# Fitting a helical minibinder to an HU family DNA-binding protein

The target, an HU family DNA-binding protein from Duodenibacillus, posed a problem of mixed chemistry. Its site placed greasy methionine, isoleucine and phenylalanine side chains beside polar groups and charges. A binder had to cover the nonpolar surface without stripping water from polar atoms that it could not pair.

Target sequence: MNKAELIRAISDHSGTTRLMAERMLNAFTATVVSECSKGHEVKIVGFGSFFAPVVNKRAGRNPKTGAEVVIQEHRRPRFTAGTGFKAALKQEK

The starting binder had 86 residues in three helices, with helix 2 forming most of the interface.

Starting sequence: SSKELIKKLREEVAERVAIIRKAISGSGSDTTILITILEGTILLFILKIIAENMGPDDKKKIEELIKELEKAIEEAVKALEKLERQ

In silico complex, binder last:
């Protein structure tokens, strides 16, 4: 599913226009990036939480050259699935 | 257990409905209302998937939660449309 298909799905499920659905998606993704960059968690009840913990300085490799580099302290994005999401993935036949 | 899951989902729907209604009555920012509609829509879709995998009695309980959430989302969409016309 690409972005255009996702916007269409949001529009259908929310009962909004595709223009409004695109605004929802763009606002949501921008907010998650912004809050995570500040060290804040974005919790969506029933779905899960977005968070970006600090990852400490370490040694790594340049993927193009293979040369050793120092990977600076940075944030790494994470998602923790909530109860509703986990329950939806558990299917009893 | 399905009883524990339904109890948790009921609490989550109640919390989401409260968030939606607060956003409608709050600052009047259309961005805030847009995000709230999306968050509610996400939960709504999850509830629909769960309902399809439940027995008849439990499915009926989930469908009641779906209706409550749909009503709140509809209110938020109407509030957004009102702001866009101003």

All structures and binding outcomes here were computed, not measured. Each design was made from, and compared with, the best one so far, called the reference. Mutations always refer to the binder.

## 1. L38R

Binder Leu38, in helix 2, lay against target Ile10, Met24 and Phe28. The L38R variant was predicted to bind more weakly than the reference, and the mutation was dropped. No reliable binding arrangement emerged, probably because arginine brought a charge into a nonpolar patch with nothing to neutralize it.

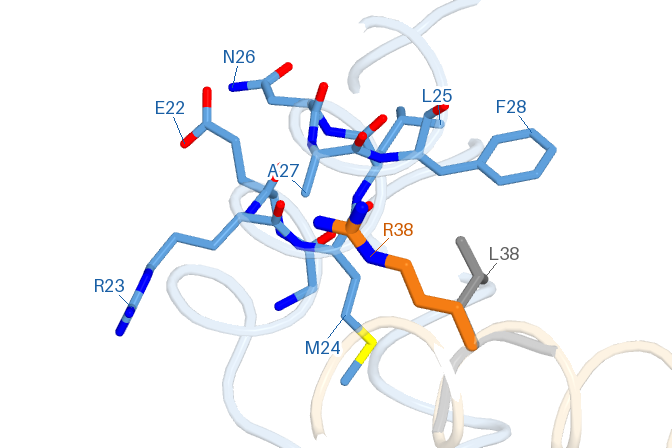
L38R, overlaid on the earlier design's pose near target Met24 and Phe28, with the old side chain gray, the new one orange and target residues blue. Each close-up shows one of several predicted models, with close polar atoms joined by dashes; the text goes by what most predictions agree on, which may be fewer bonds.

## 2. R16Q

Binder Arg16, in helix 1, grazed target Ile44 and Val45. After R16Q, the binder showed a predicted gain in affinity and became the reference. Gln16 only brushed Val45, but neighboring binder Glu15 gained a salt bridge to target Lys43. Removing a positive charge may have freed Glu15 to pair across the interface.

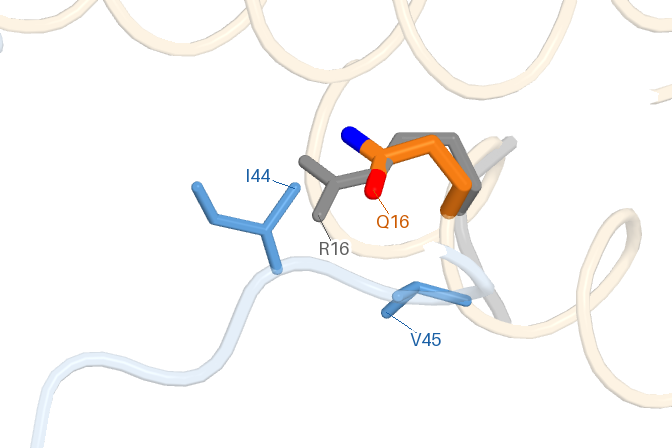
R16Q beside target Ile44 and Val45.

## 3. K82E

Binder Lys82, in helix 3, had no lasting contact with the target. The modelled grip of the K82E variant neither tightened nor loosened appreciably, so lysine stayed. Glu82 made no steady contact either, which presumably explained why reversing the charge mattered so little.

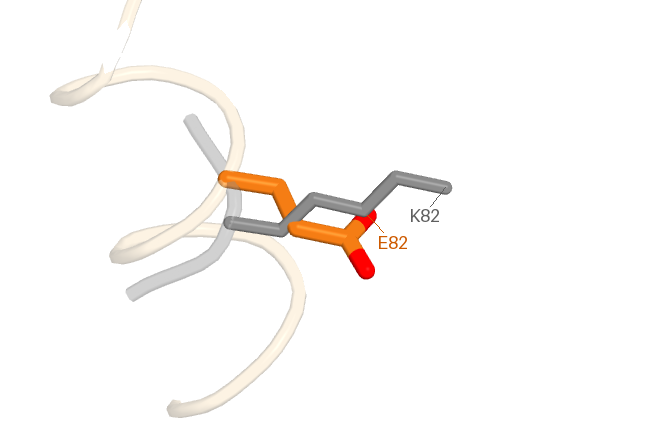
K82E, with no target residue close enough to draw.

## 4. N53K

Binder Asn53, at the end of helix 2, rested against target Glu92. Compared with the reference, the binder carrying N53K gained predicted affinity, and the mutation was carried forward. Lys53 hydrogen-bonded to the backbone of target Ala88 and Lys90. Carbonyl oxygens at a helix end often lack partners, and lysine's long reach and positive tip likely suited them.

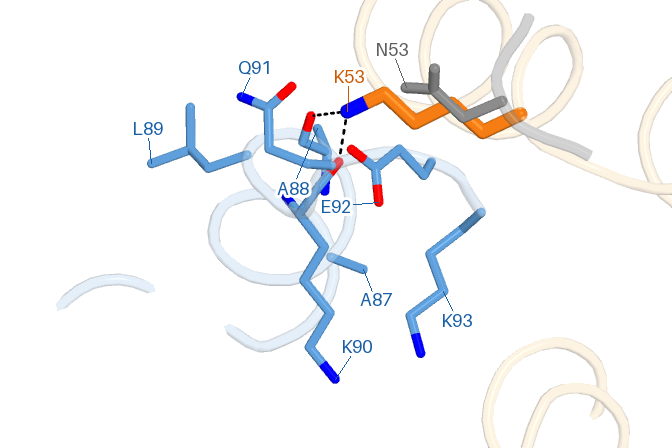
N53K beside target Ala88, Lys90 and Glu92.

## 5. T41D

Binder Thr41, in helix 2, sat against target His13 and Ser14. T41D was predicted to make the binder far inferior to the reference and was discarded. The complex could not be modelled with confidence. Although those neighbors were polar, target Ile10 lay close by, and the spot was probably too sheltered for a carboxylate, which is costly to remove from water.

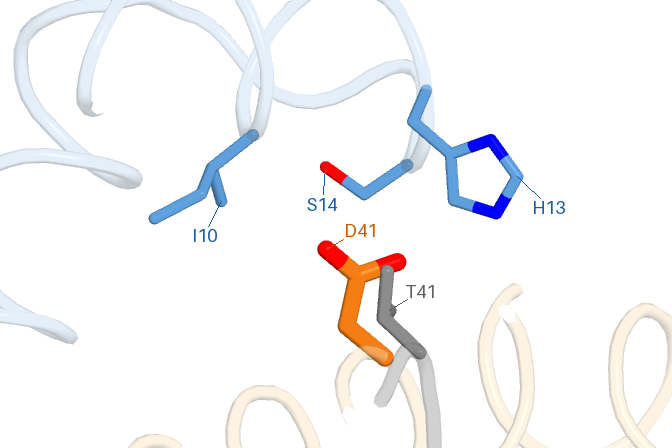
T41D near target Ile10, His13 and Ser14.

## 6. K53E

Binder Lys53 donated hydrogen bonds to the backbone of target Ala88 and Lys90. The K53E variant bound more weakly in the prediction, so lysine remained. Glu53 found no steady partner. A carboxylate cannot donate to carbonyl oxygens, and the negative end of the target helix may also have repelled it.

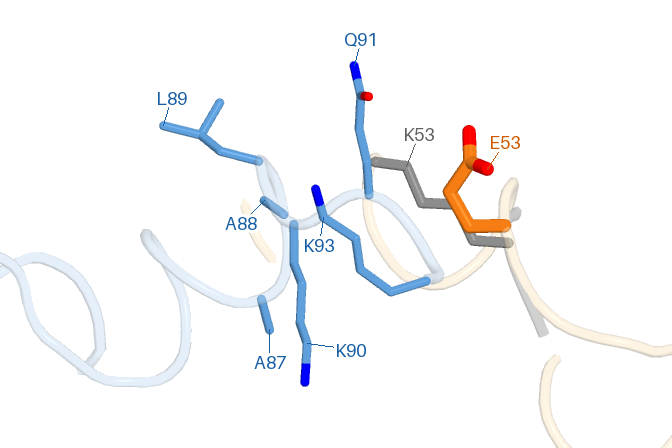
K53E near target Ala88 and Lys90.

## 7. I42H

Binder Ile42, midway along helix 2, leaned on target Phe47. After I42H, the binder showed a large loss of computed affinity, and the reference stood. No dependable pose was found. Histidine can stack with aromatic rings, but here its polar, flat ring was probably a poor substitute for isoleucine's branched hydrocarbon.

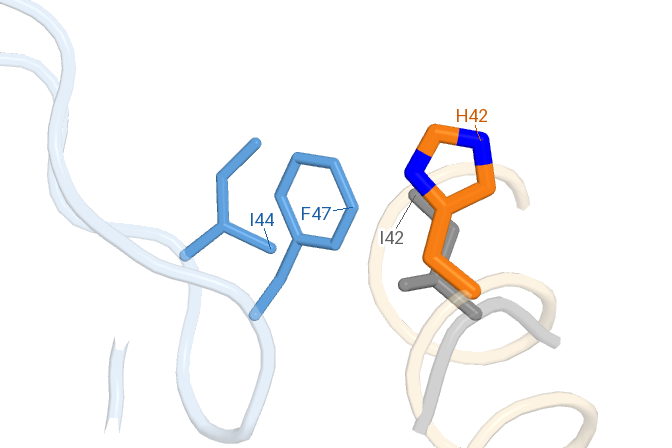
I42H beside target Ile44 and Phe47.

## 8. V77S

Binder Val77, in helix 3, touched Thr16 in a target loop. The predicted grip of the V77S variant loosened greatly, and valine was retained. Ser77 no longer met Thr16 and only skimmed target Ser14. The smaller, polar side chain likely gave up useful nonpolar contact, and may also have weakened packing among the binder's own helices.

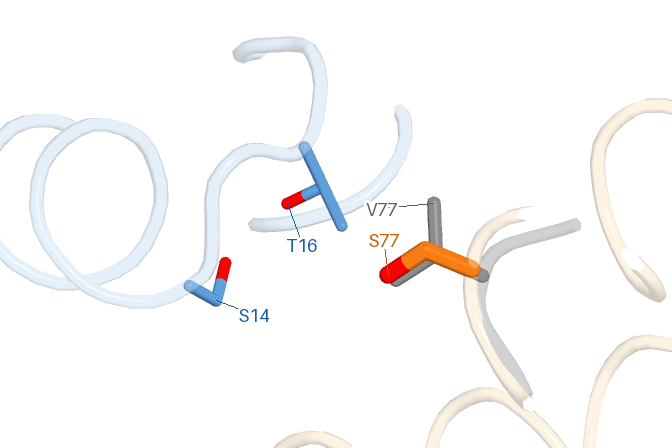
V77S near target Ser14 and Thr16.

## 9. E39K

Binder Glu39, in helix 2, lay along Ile44 in a target strand. Compared with the reference, the E39K binder showed essentially no change in predicted affinity, and the mutation was not adopted. Lys39 kept the Ile44 contact and hydrogen-bonded to the backbone of target Lys43, while binder Ile35 gained contact with target Thr31. These additions brought no net benefit, perhaps because the new charge sat near that of Lys43.

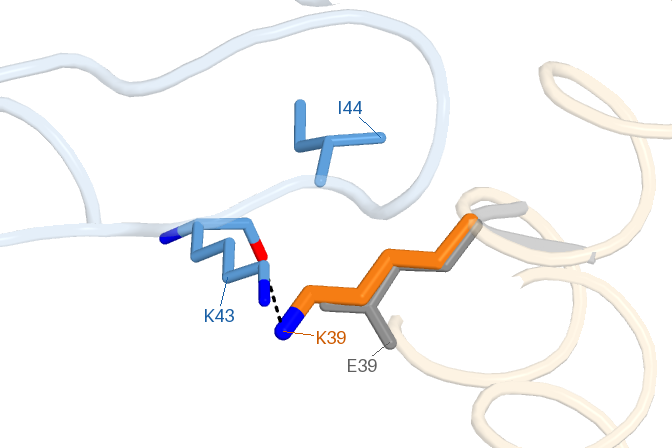
E39K beside target Lys43 and Ile44.

## 10. E15D

Binder Glu15, in helix 1, formed a salt bridge with target Lys43 and rested on target Val45. E15D made the binder inferior in the calculation and was set aside. Asp15, shorter by a methylene, lost the bridge and made only glancing contact with Val45. It may have been poorly accommodated here, though the contacts alone did not establish the cause.

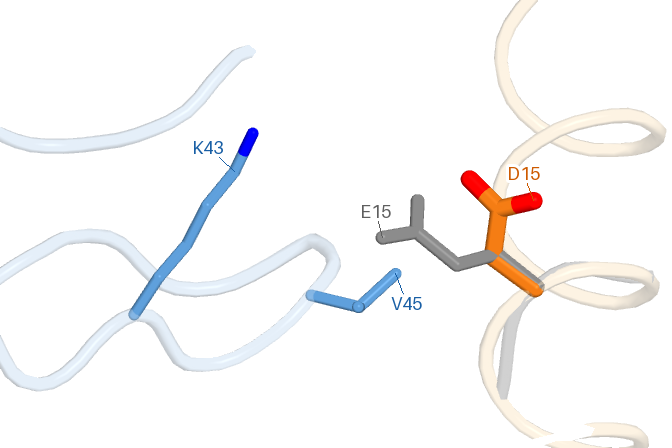
E15D near target Lys43 and Val45.

## 11. E12D

Binder Glu12, also in helix 1, contacted target Val45. The E12D variant was expected to bind more tightly and became the reference. Asp12 still lay against Val45. A shorter side chain may have fitted this edge more comfortably, but the unchanged contact did not explain the gain.

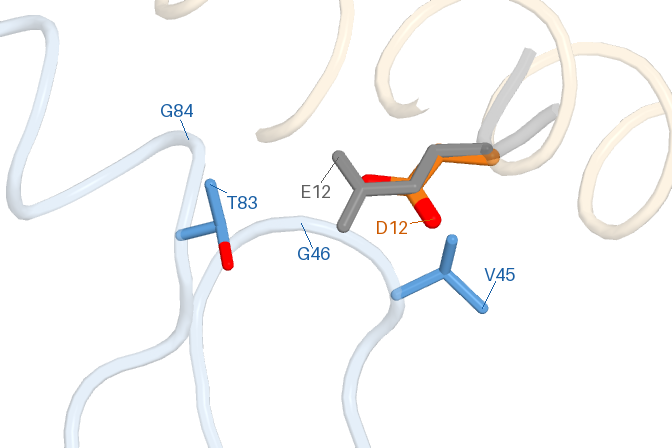
E12D near target Val45, Gly46, Thr83 and Gly84.

## 12. I42V

In the current reference, binder Ile42 touched both Ile44 and Phe47 of the target. After I42V, the binder showed a loss of predicted affinity, so isoleucine stayed. Val42 kept Phe47 but no longer reached Ile44. Together with the larger penalty for histidine, this suggested that the position needed nonpolar character first and sufficient bulk second.

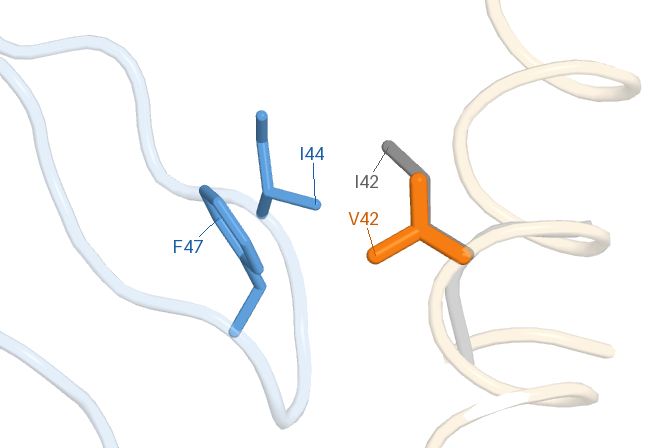
I42V beside target Ile44 and Phe47.

## 13. L38I

Binder Leu38 spanned target Ile10, Met24 and Phe28. The modelled grip of the L38I variant loosened sharply, and the mutation was rejected. Ile38 retained Met24 and Phe28 but lost Ile10. Isoleucine has the same atoms as leucine but branches nearer the backbone, so shape, rather than greasiness alone, appeared to matter.

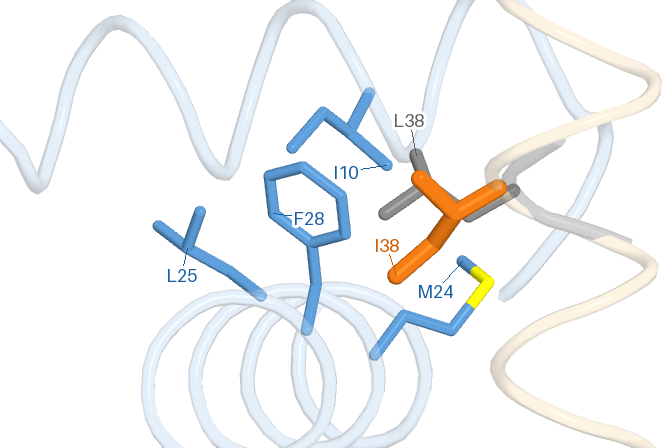
L38I among target Ile10, Met24 and Phe28.

## 14. F45I

Binder Phe45, in helix 2, lay against target His13. Compared with the reference, the binder carrying F45I gained computed affinity and took its place. Ile45 kept the His13 contact, so an aromatic ring was apparently unnecessary. The smaller side chain may have eased crowding, although the contacts revealed no clear reason.

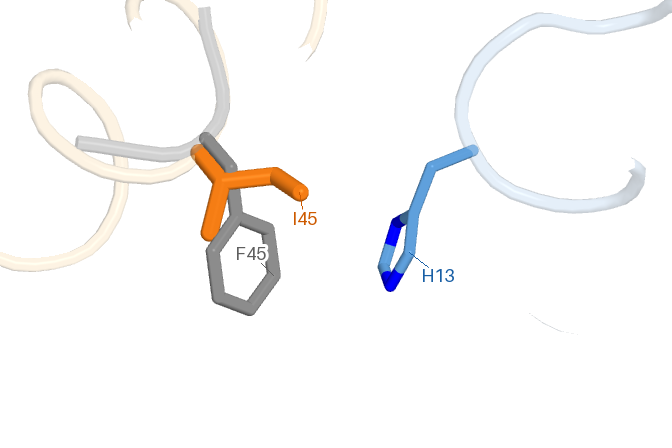
F45I beside target His13.

## 15. R21E

Binder Arg21, in helix 1, did not consistently touch the target. R21E left the binder about on par with the reference in predicted binding and was not kept. Glu21 also stayed clear of the target. As at position 82, charge outside the interface seemed to matter little.

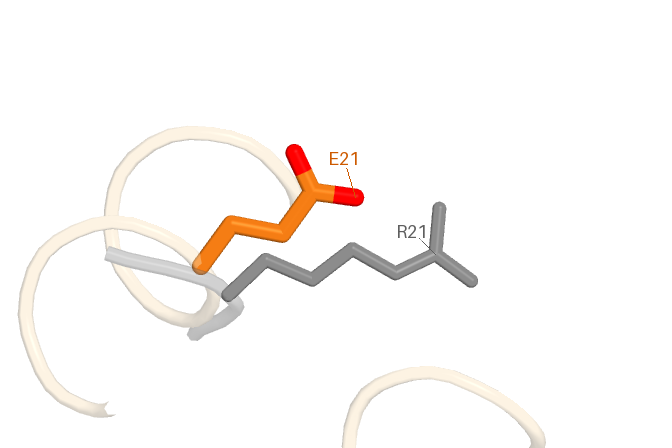
R21E, with no target residue within drawing range.

## 16. E15T

Binder Glu15 still paired with target Lys43 and contacted target Val45. The E15T variant was predicted to bind about as well as the reference, which was left unchanged. Thr15 had no salt bridge and only brushed Val45, much like Asp15 earlier. The bridge therefore looked dispensable, and its loss alone was unlikely to explain the aspartate penalty.

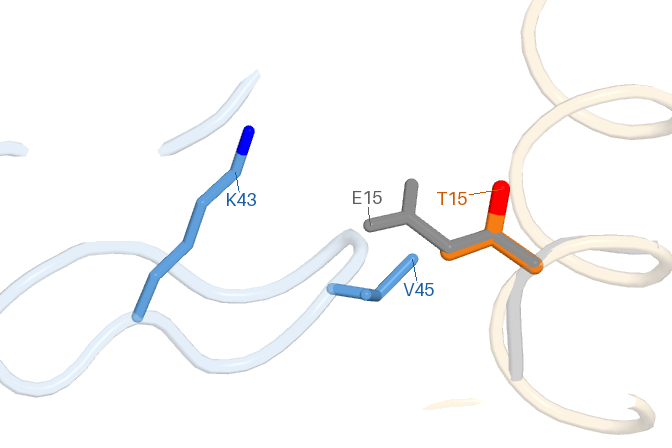
E15T near target Lys43 and Val45.

## 17. L38A

Binder Leu38 remained nestled against target Ile10, Met24 and Phe28. After L38A, the binder showed a large drop in predicted affinity, and leucine was kept. Ala38 reached only Met24. Elsewhere, binder Ile35 lost target Ala27, binder Thr41 lost target His13, and binder Val77 lost target Thr16. These wider losses suggested that leucine helped seat the whole binder.

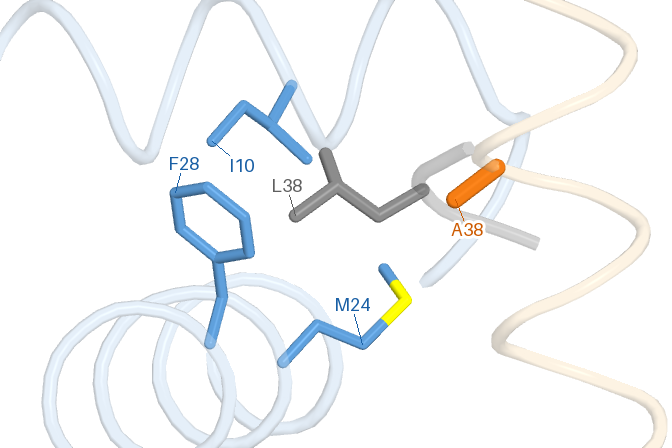
L38A near target Ile10, Met24 and Phe28.

## The resulting binder

The best design overall was design 14, which combined R16Q, N53K, E12D and F45I. Its predicted binding was far better than that of the starting binder, and its interface was modelled with confidence.

Final sequence: SSKELIKKLREDVAEQVAIIRKAISGSGSDTTILITILEGTILLIILKIIAEKMGPDDKKKIEELIKELEKAIEEAVKALEKLERQ

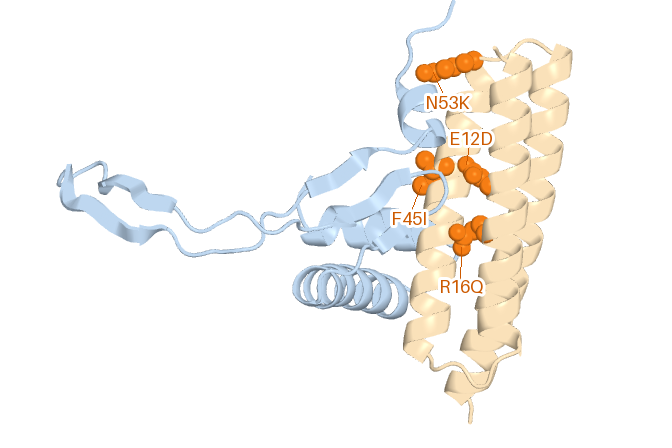
The final complex, with the target pale blue, the binder pale orange and side chains that differ from the start as orange spheres.

## What this target wanted from a binder

The predictions favored a closely fitted, largely nonpolar face on binder helix 2. Position 38 needed leucine's shape against target Ile10, Met24 and Phe28, and position 42 preferred isoleucine against target Phe47. Binder Thr41, by target His13 and Ser14, and binder Val77, by target Thr16, also appeared to carry the interface, although each faced only one substitution. Binder Leu34, Ile35, Ile37, Ile46, Ile49 and Ile50 extended the nonpolar face, and binder Asp30 and Glu84 paired with target Arg23, but none of these was varied.

Around that center, the predictions favored lysine at binder position 53, donating hydrogen bonds to the target backbone. They also preferred isoleucine over phenylalanine at 45, glutamine over arginine at 16, and aspartate over glutamate at 12. Position 15 accepted glutamate or threonine, and positions 21, 39 and 82 tolerated charge reversal.

The changes to avoid, by these predictions, were charge at binder positions 38 and 41, histidine at 42, smaller side chains at 38, 42 and 77, altered branching at 38, aspartate at 15 and glutamate at 53.